Side-chain edits in a minibinder designed against an archaeal HEPN domain

The starting design was an 89-residue helical minibinder that lay against a HEPN domain-containing protein from the DPANN group, mainly through its first two helices. Nothing was assayed; all structures and effects on binding are a model's predictions.

Target sequence: MLKDEIKIDLKRAQEALKSAERNLQQEDLLTAANRLFVACENIAYVLLKSKFGSSSISRIKVLTRLGEINKEAKNLYTESYDLRVQADYGRQAKVTSLTKENMKNSLEKVKKLIEKTSLAISKDEEQKDDETEYSE

Starting binder sequence: SRRMMRLLDRMLDIMDREGIMSDYQFDMFMIDIAVILQGPPAETEYRHLLNLMESILNDPDIKLTPEDRERVRRLYREAKRLYDAGEYQ

Predicted complex (target, then binder):
């Protein structure tokens, strides 16, 4: 049940990242920023569900909770939020300016985070089939 | 310093629960909080956040019960007091 939710969120993060990459290649920065934020949002829930065993975290507190468990993920969530706000509303950058170069850099970091998270989940599934390690 | 964030969390929790924020307002609050959580200095973000909150609370068409409206206003006044005193670092 929770493992299935985590796999769904991970797949959504991967699909959103691929969509962000395609849109960036076509020089559609606005759509790419929106898809990048969706990828970051889904990977954040993968990390939070994996750590705390539940996704009943107020959307206001996602950043705080993420920072407790993964500072890189918190920083990328913040960066991608800023890019999306620039894309949606035309506001000035607070953290990272919405440019093709910055989008490429953010995408590469998010790709690496998703890959690392995916490997960690696969390793945990192998260890959870050996139930003797879980409660100590 | 944690007192300020607890006040902001409580105010936003009430307003989000009651569905009185637009997507734009919610996103503006969240980006301010995100910058605050990166660390000092964050005076500008606290100021902008409190100004946005005041603007929402001064809307005569706000859809809050009298009880919730007074509760959020009390939280806002305390947060503003801490900000004016520099007690947010």
């Amino acid at each position: 049940m929770l493992k299935d939710e985590i796999k769904i969120d991970l797949k959504r993060a991967q699909e959103a990242l691929k969509s962000a990459e395609r849109n960036l290649q076509q020089e559609d920065l606005l759509t790419a920023a929106n898809r990048l934020f969706v990828a970051c949002e889904n990977i954040a829930y993968v990390l939070l569900k994996s750590k705390f065993g539940s996704s009943s975290i107020s959307r206001i507190k996602v950043l705080t909770r993420l920072g407790e468990i993964n500072k890189e993920a918190k920083n990328l969530y913040t960066e991608s939020y800023d890019l999306r706000v620039q894309a949606d509303y035309g506001r000035q950058a607070k953290v990272t300016s919405l440019t093709k170069e910055n989008m490429k850099n953010s995408l590469e970091k998010v790709k690496k985070l998703i890959e690392k998270t995916s490997l960690a989940i696969s390793k945990d599934e192998e260890q959870k089939d050996d139930e003797t390690e879980y409660s100590e | 310093s944690r007192r300020m964030m607890r006040l902001l969390d409580r105010m936003l929790d009430i307003m989000d629960r009651e569905g009185i924020m637009s997507d734009y307002q919610f996103d503006m609050f969240m980006i301010d909080i995100a910058v605050i959580l990166q660390g000092p200095p964050a005076e500008t973000e606290y100021r902008h956040l409190l100004n946005l909150m005041e603007s929402i609370l001064n809307d005569p068409d706000i859809k809050l019960t009298p009880e919730d409206r007074e509760r959020v206003r009390r939280l806002y006044r305390e947060a503003k007091r801490l900000y004016d005193a520099g007690e947010y670092q």

Binder helix 1 met target Arg59 and Ile60. Helix 2 ran from target Tyr89 and Arg91, past Tyr81 and Thr78, to Leu63 and Lys74, while helix 3 contributed a salt bridge to target Lys94. Each candidate was compared with the parent sequence, the best design up to that point. Edited positions always belong to the binder.

The first candidate carried Tyr24Phe and Met28Glu in helix 2. Tyr24 had rested on target Tyr89 and hydrogen-bonded to Arg91, and Met28 had covered target Val85, Tyr89 and Arg91. Predicted binding trailed that of the parent sequence. Phe24 kept Tyr89 but lost the hydrogen bond, and Glu28 made only a salt bridge to Arg91. An exposed ion pair may have been poor compensation for these losses.

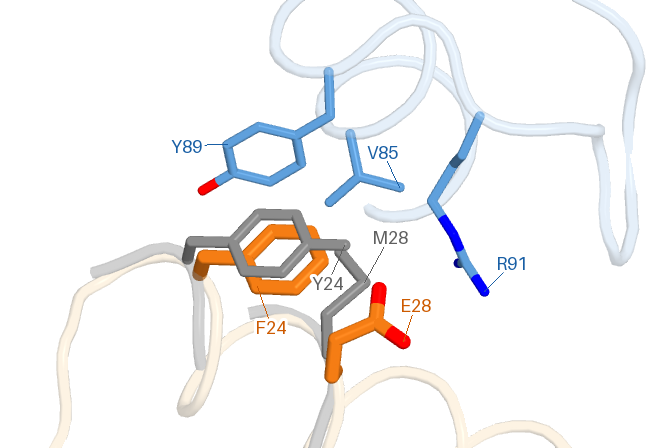
Tyr24Phe and Met28Glu near target Val85, Tyr89 and Arg91, with old side chains in gray, new ones in orange and target residues in blue. These views use one predicted model apiece and draw its polar contacts as dashes; the description keeps to bonds found in a majority of the models.

Leu12Val and Ile31Arg replaced a helix 1 contact with target Ile60 and a helix 2 contact with target Tyr81 and Asp82. The computed verdict on binding was strongly unfavorable. Val12 still reached Ile60. Arg31 gained a salt bridge to target Asp82 and a hydrogen bond to the Gln92 backbone, but left Tyr81. Stripping water from a charged group may have cost more than these bonds returned.

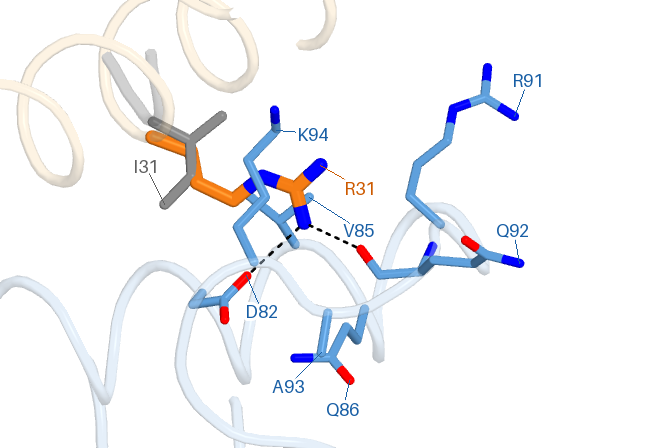
Ile31Arg beside target Asp82, Val85, Gln92 and Lys94.

Leu12Gln and Tyr24Met altered the residues facing target Ile60 and target Tyr89 and Arg91, respectively. The complex was predicted to be much looser than with the parent sequence. The model found no dependable placement for this binder, so its contacts were unknown. A polar amide against Ile60 and the loss of an aromatic ring were both plausible liabilities.

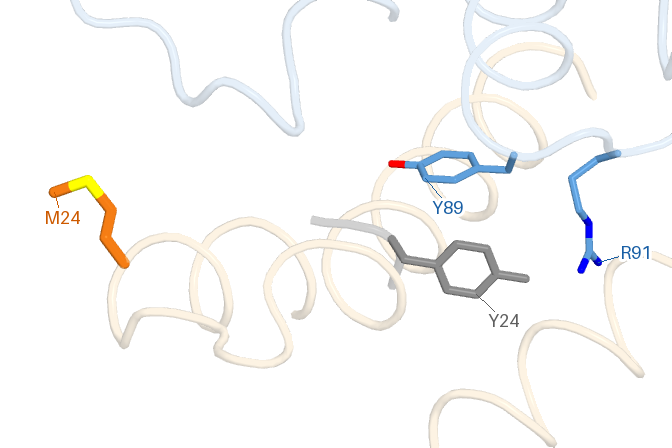
Tyr24Met, overlaid on the parent pose, near target Tyr89 and Arg91.

Next came Asp27Ser and Leu37Phe, both in helix 2. Asp27 had hydrogen-bonded to target Tyr81 and Tyr89 and paired with Arg84; Leu37 had touched target Leu63, with a backbone hydrogen bond to Lys74. Modelled affinity came out far behind, and no reliable pose emerged. Serine, short and uncharged, could hardly replace a carboxylate with three partners, though the bulkier Phe37 may also have contributed.

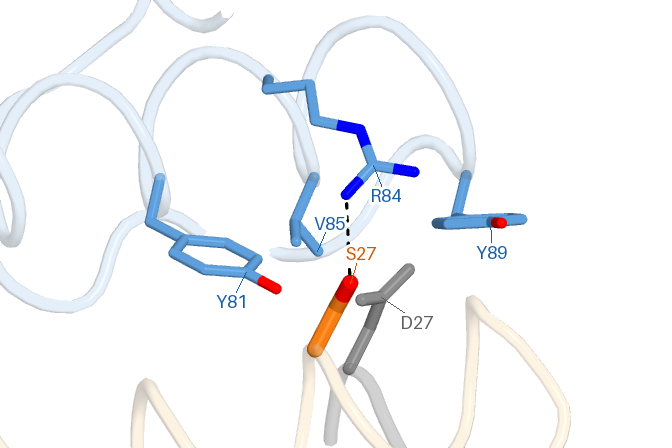
Asp27Ser among target Tyr81, Arg84 and Tyr89.

Leu12Ala and Leu37Ser shortened the leucines lying against target Ile60 and Leu63. Predicted binding fell below that of the parent sequence. Ala12 still touched Ile60, now joined by binder Phe29. Ser37 kept the backbone bond to target Lys74, which needs no particular side chain, but lost Leu63. Less buried nonpolar surface was the likely cost.

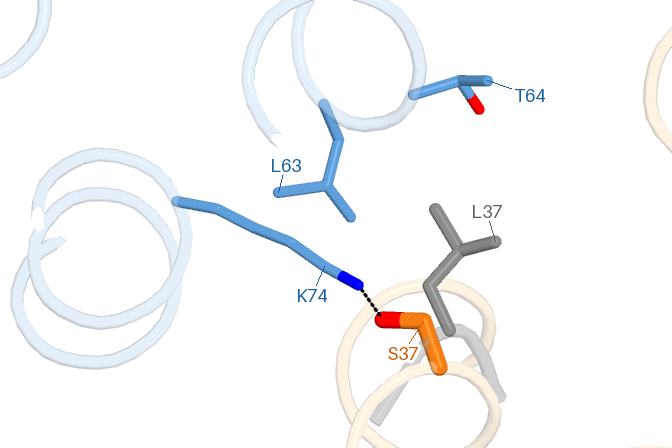
Leu37Ser near target Leu63, Thr64 and Lys74.

Leu12Phe and Asp16Phe put two rings on helix 1, where both old residues had met target Ile60 and Asp16 had formed a salt bridge with Arg59. The predicted verdict was heavily unfavorable. Phe12 only grazed Arg59, Phe16 found no lasting partner, and binder Met30 shifted from Ile60 to Arg59. The rings apparently fitted poorly, and neither could balance the arginine's charge.

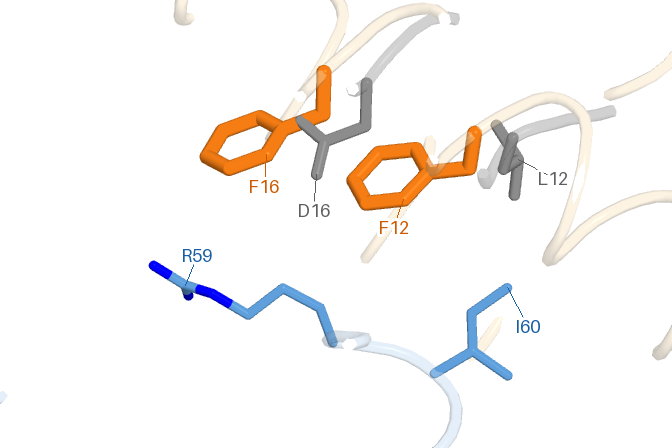
Leu12Phe and Asp16Phe opposite target Arg59 and Ile60.

Tyr24Thr and Ala34Thr changed the ring beside target Tyr89 and Arg91 and the methyl group against target Thr78. The modelled complex was likely much looser. Thr24 retained Tyr89 without the Arg91 hydrogen bond, Thr34 touched both Leu63 and Thr78, and binder Glu45 lost its salt bridge. Threonine branches close to the backbone, which may have strained helix 2 or crowded the interface.

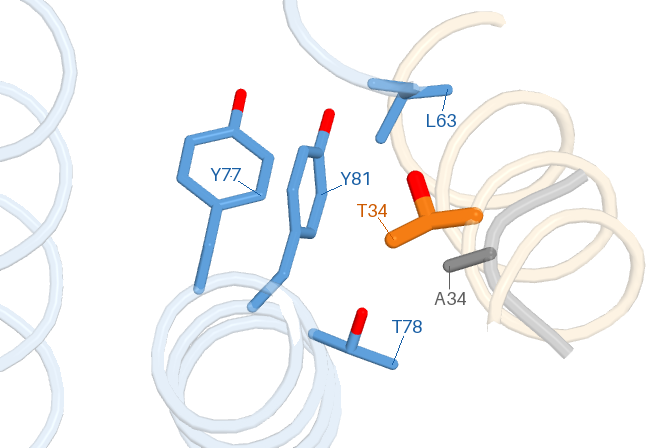
Ala34Thr near target Leu63, Thr78 and Tyr81.

Asp16Gln and Glu45Gln neutralized the acids paired with target Arg59 and Lys94. Computed affinity came out well behind that of the parent sequence. Neither glutamine held a persistent contact, and binder Val35 left Lys94. A new salt bridge from binder Arg2 to target Glu68 evidently did not compensate. Charge pairing seemed to matter at one or both edited sites.

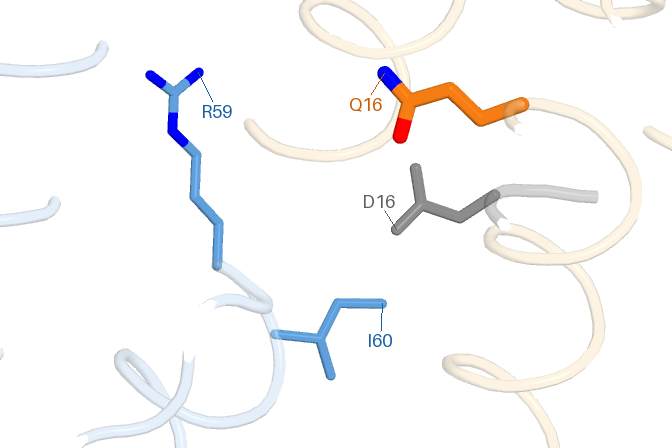
Asp16Gln opposite target Arg59 and Ile60.

Tyr24Phe returned with Ile31Phe, replacing the hydrogen-bond partner of target Arg91 and the residue against target Tyr81 and Asp82. Predicted binding lagged far behind. Phe24 again kept only Tyr89, whereas Phe31 extended its reach to target Val85, Arg91 and Lys94. The wider contacts did not explain the result; a rigid ring may have been too large for the site.

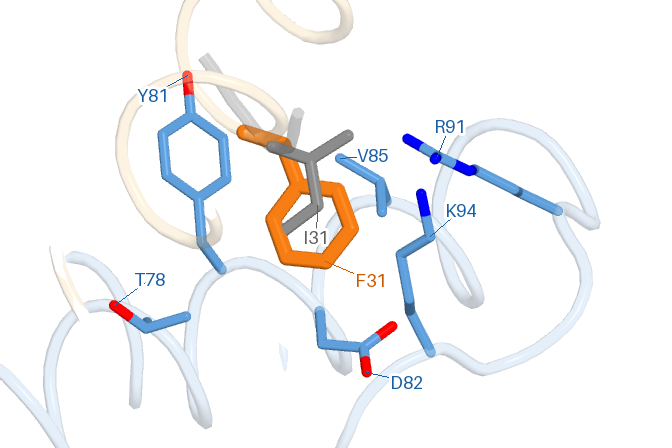
Ile31Phe among target Tyr81, Asp82, Val85, Arg91 and Lys94.

Asp9Glu lengthened a helix 1 acid that had only brushed target Ile60 and Lys61, and Ala34Gly removed the methyl against target Thr78. The computed verdict was favorable, and this candidate became the parent sequence. Glu9 lay against Ile60 and Thr64 and hydrogen-bonded to Thr64, while Gly34 made little contact. Binder Met5 and Asp13 gained contacts with Thr64 and Ile60, and Met30 moved from Ile60 to Leu63. Longer reach, closer seating of helix 2, or both could have been responsible.

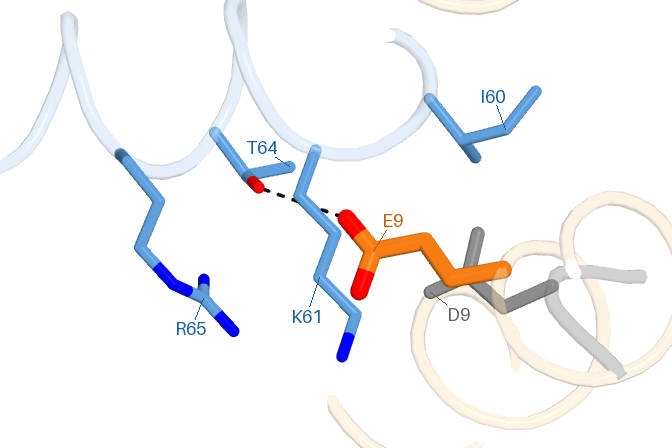
Asp9Glu beside target Ile60, Lys61 and Thr64.

Ile31Leu and Gln38Met followed in helix 2. In the new parent, Ile31 touched target Tyr81, Asp82, Val85 and Lys94, and Gln38 only skimmed target Asn75, Thr78 and Val95. The complex was predicted to be tighter, and both edits were carried forward. Leu31 kept the same partners, Met38 settled onto the residues glutamine had skimmed, and binder Met30 returned to Ile60. Leucine generally suits helices better than isoleucine, and methionine is easier to bury than glutamine, so either could have helped.

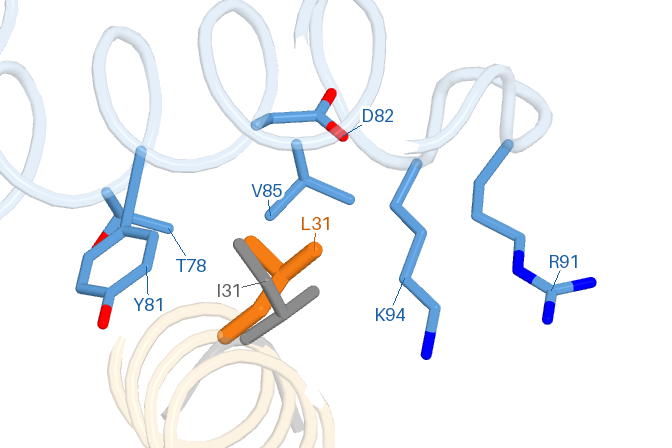
Ile31Leu among target Tyr81, Asp82, Val85 and Lys94.

Met30His and Leu37Ile edited the side chain bridging target Ile60 and Tyr81 and the one covering target Leu63 and Thr64. Modelled affinity came out far behind that of the parent sequence. Both new residues kept those partners, His30 adding Leu63 and Ile37 adding Lys74, although binder Ile33 lost Leu63. The contacts offered little explanation, but a polar ring in nonpolar surroundings may have been costly.

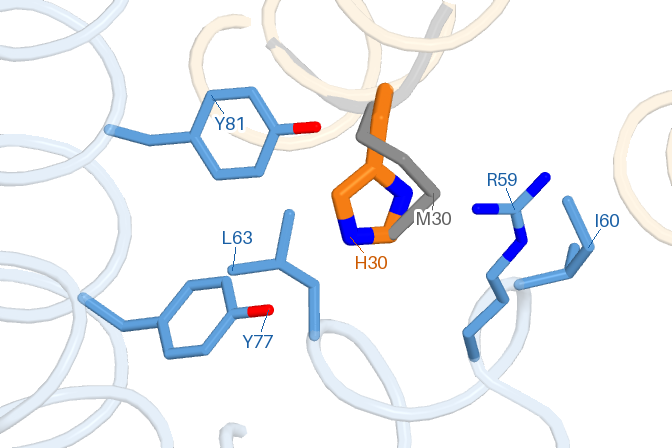
Met30His near target Ile60, Leu63 and Tyr81.

Met30Leu and Gly34Leu placed leucines where methionine had spanned target Ile60 and Tyr81 and glycine had scarcely met target Leu63 and Thr78. Binding was predicted to fall far short of the parent's, and the binder could not be placed with any certainty. As with threonine earlier, position 34 may have lacked room, although the loss of methionine's flexibility could also have mattered.

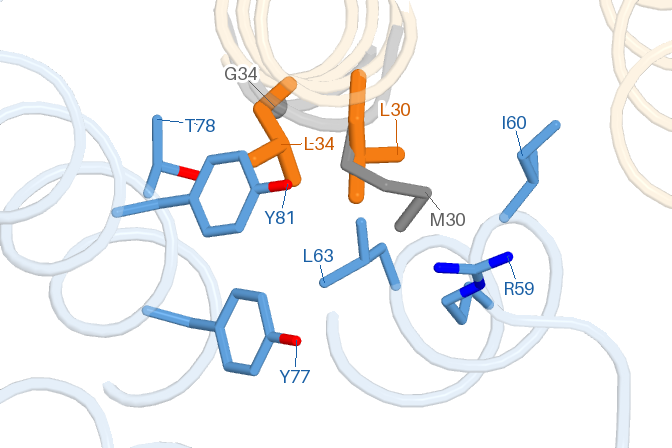
Met30Leu and Gly34Leu facing target Ile60, Leu63, Thr78 and Tyr81.

Met5Phe and Leu37Tyr replaced two residues touching target Thr64, with Leu37 also covering Leu63. The predicted verdict was sharply unfavorable. Tyr37 added target Gly67 and a hydrogen bond to the Thr64 backbone, but Phe5 made only a glancing contact. Binder Glu9 and Asp13 left Ile60, and Asp13 lost its salt bridge to Lys61. The added bulk seemed to have displaced helix 1.

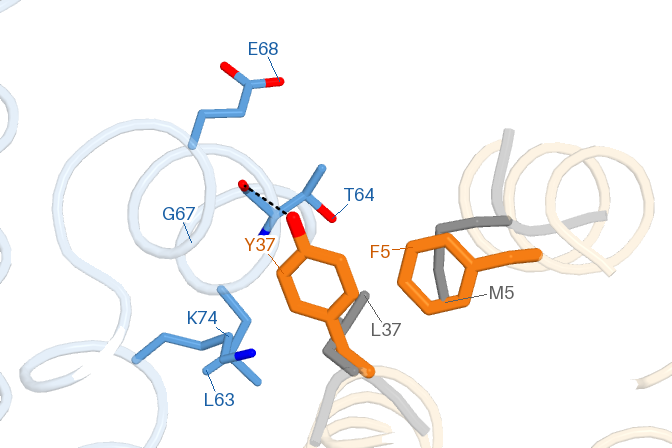
Met5Phe and Leu37Tyr near target Leu63, Thr64, Gly67 and Lys74.

Leu12His and Met30Glu changed two neighbors of target Ile60, the second of which also touched Tyr81. The complex was expected to be far looser, and the model did not settle on an arrangement. Both edits brought polar groups to a hydrocarbon side chain that could offer no hydrogen bonds in place of water.

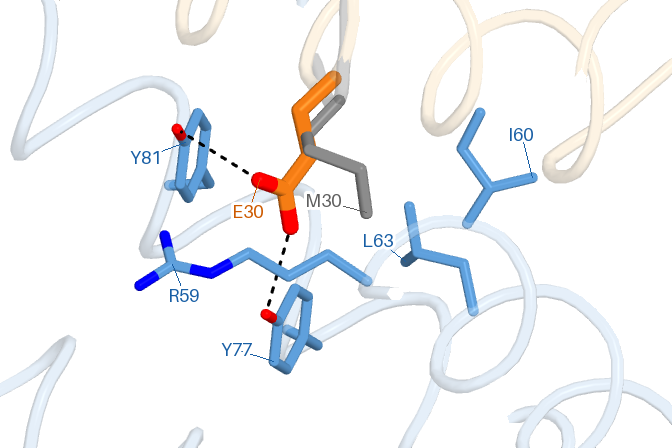
Met30Glu near target Arg59, Ile60, Leu63 and Tyr81.

Asp27Ser was tried again, now with Asp32Glu. Asp27 still engaged target Tyr81, Arg84 and Tyr89, whereas Asp32 lay only marginally against target Lys94. Computed affinity came out far behind, without a trustworthy pose. The same result beside a different, conservative edit suggested that the Asp27 network mattered, though serine was never tested alone.

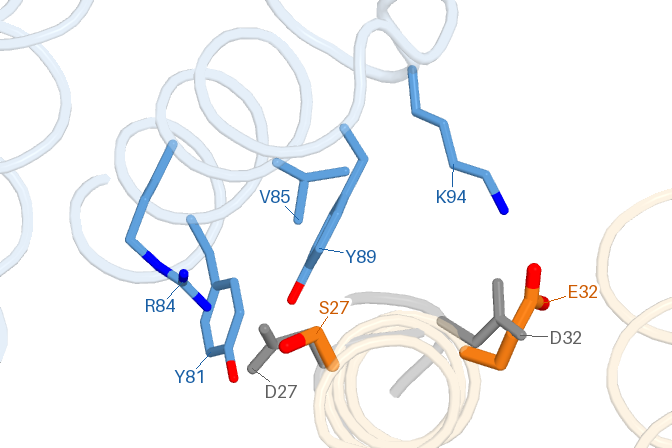
Asp27Ser and Asp32Glu, overlaid on the parent pose, near target Tyr81, Arg84, Tyr89 and Lys94.

Asp13Tyr and Ile33Glu came next. Asp13 in helix 1 had hydrogen-bonded to target Ser58, touched Ile60 and paired with Lys61; Ile33 in helix 2 had rested on target Leu63. Predicted binding trailed the parent's by a wide margin, and the binder's position was unresolved. Removing an acid from beside a lysine and adding one beside a leucine plausibly mismatched both sites.

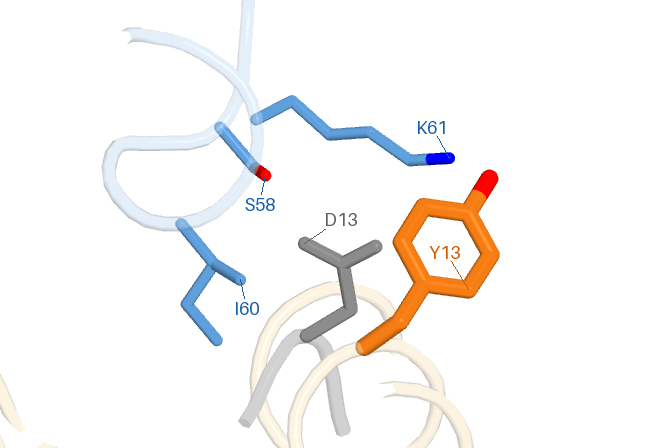
Asp13Tyr beside target Ser58, Ile60 and Lys61.

Leu12Trp and Asp27Trp introduced tryptophan against target Ile60 and at the site bonded to target Tyr81, Arg84 and Tyr89. The modelled verdict was strongly unfavorable, and no credible docking was obtained. The indoles were probably too large, and Trp27, like serine, lacked the charge to pair with Arg84.

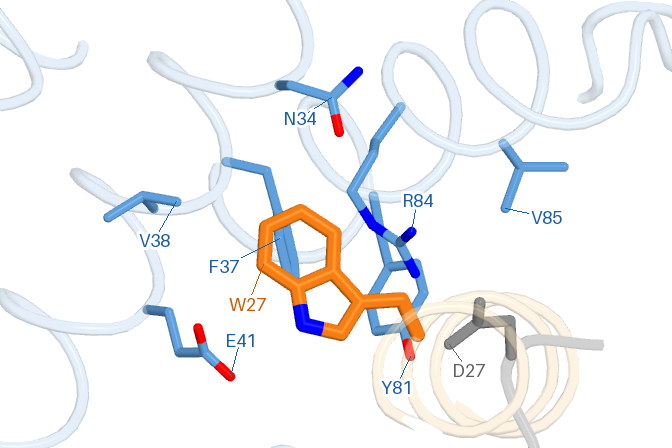
Asp27Trp, overlaid on the parent pose, near target Tyr81, Arg84 and Val85.

Leu12Pro and Gly34Arg altered the contact with target Ile60 and the glycine lying lightly over target Leu63 and Thr78. The complex was predicted to be much looser, with no well-defined binding mode. Proline lacks the backbone amide hydrogen that a helix needs, and arginine brought bulk and charge to an apparently narrow space.

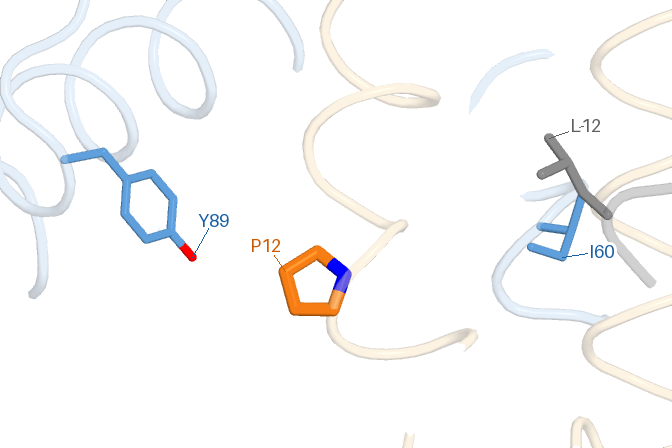
Leu12Pro, overlaid on the parent pose, with target Ile60 and Tyr89.

The best design overall carried Asp9Glu, Ile31Leu, Ala34Gly and Gln38Met. Its predicted binding surpassed that of the starting design, and its modelled interface was well defined.

Final binder sequence: SRRMMRLLERMLDIMDREGIMSDYQFDMFMLDIGVILMGPPAETEYRHLLNLMESILNDPDIKLTPEDRERVRRLYREAKRLYDAGEYQ

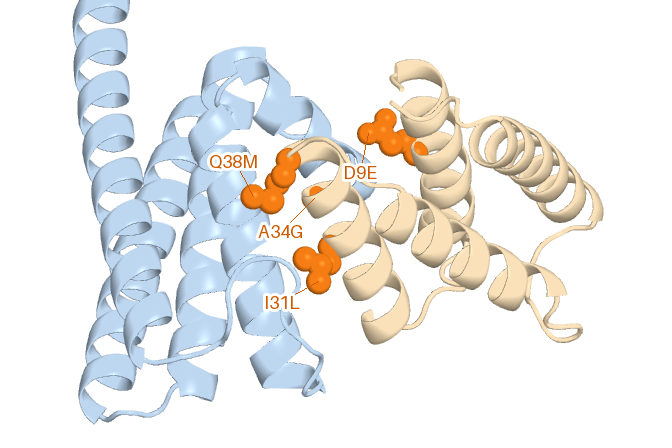
The whole final complex, with the target in pale blue, the binder in pale orange and side chains that differ from the start as orange spheres.

Because edits came in pairs, preferences at single positions remained inferences. The predictions favored nonpolar side chains of moderate size around target Ile60, Leu63 and Thr64, supplied by binder Met5, Leu12, Met30, Ile33 and Leu37, alongside the original Phe26. They favored binder Leu31 against target Tyr81 and Val85, Met38 against Thr78 and Val95, and Tyr24 and Met28 around Tyr89, with the tyrosine hydroxyl bonding to Arg91. Position 34 appeared to need minimal bulk.

The favored acids each had specific target partners: Glu9 with Thr64, Asp13 with Ser58 and Lys61, Asp16 with Arg59, and Asp27 with Tyr81, Arg84 and Tyr89. The predictions argued against removing the acids at 13, 16 and 27, placing polar groups on the nonpolar patches, putting proline in helix 1, or forcing aromatic rings into positions 12, 31 and 37, even where a larger side chain touched more of the target.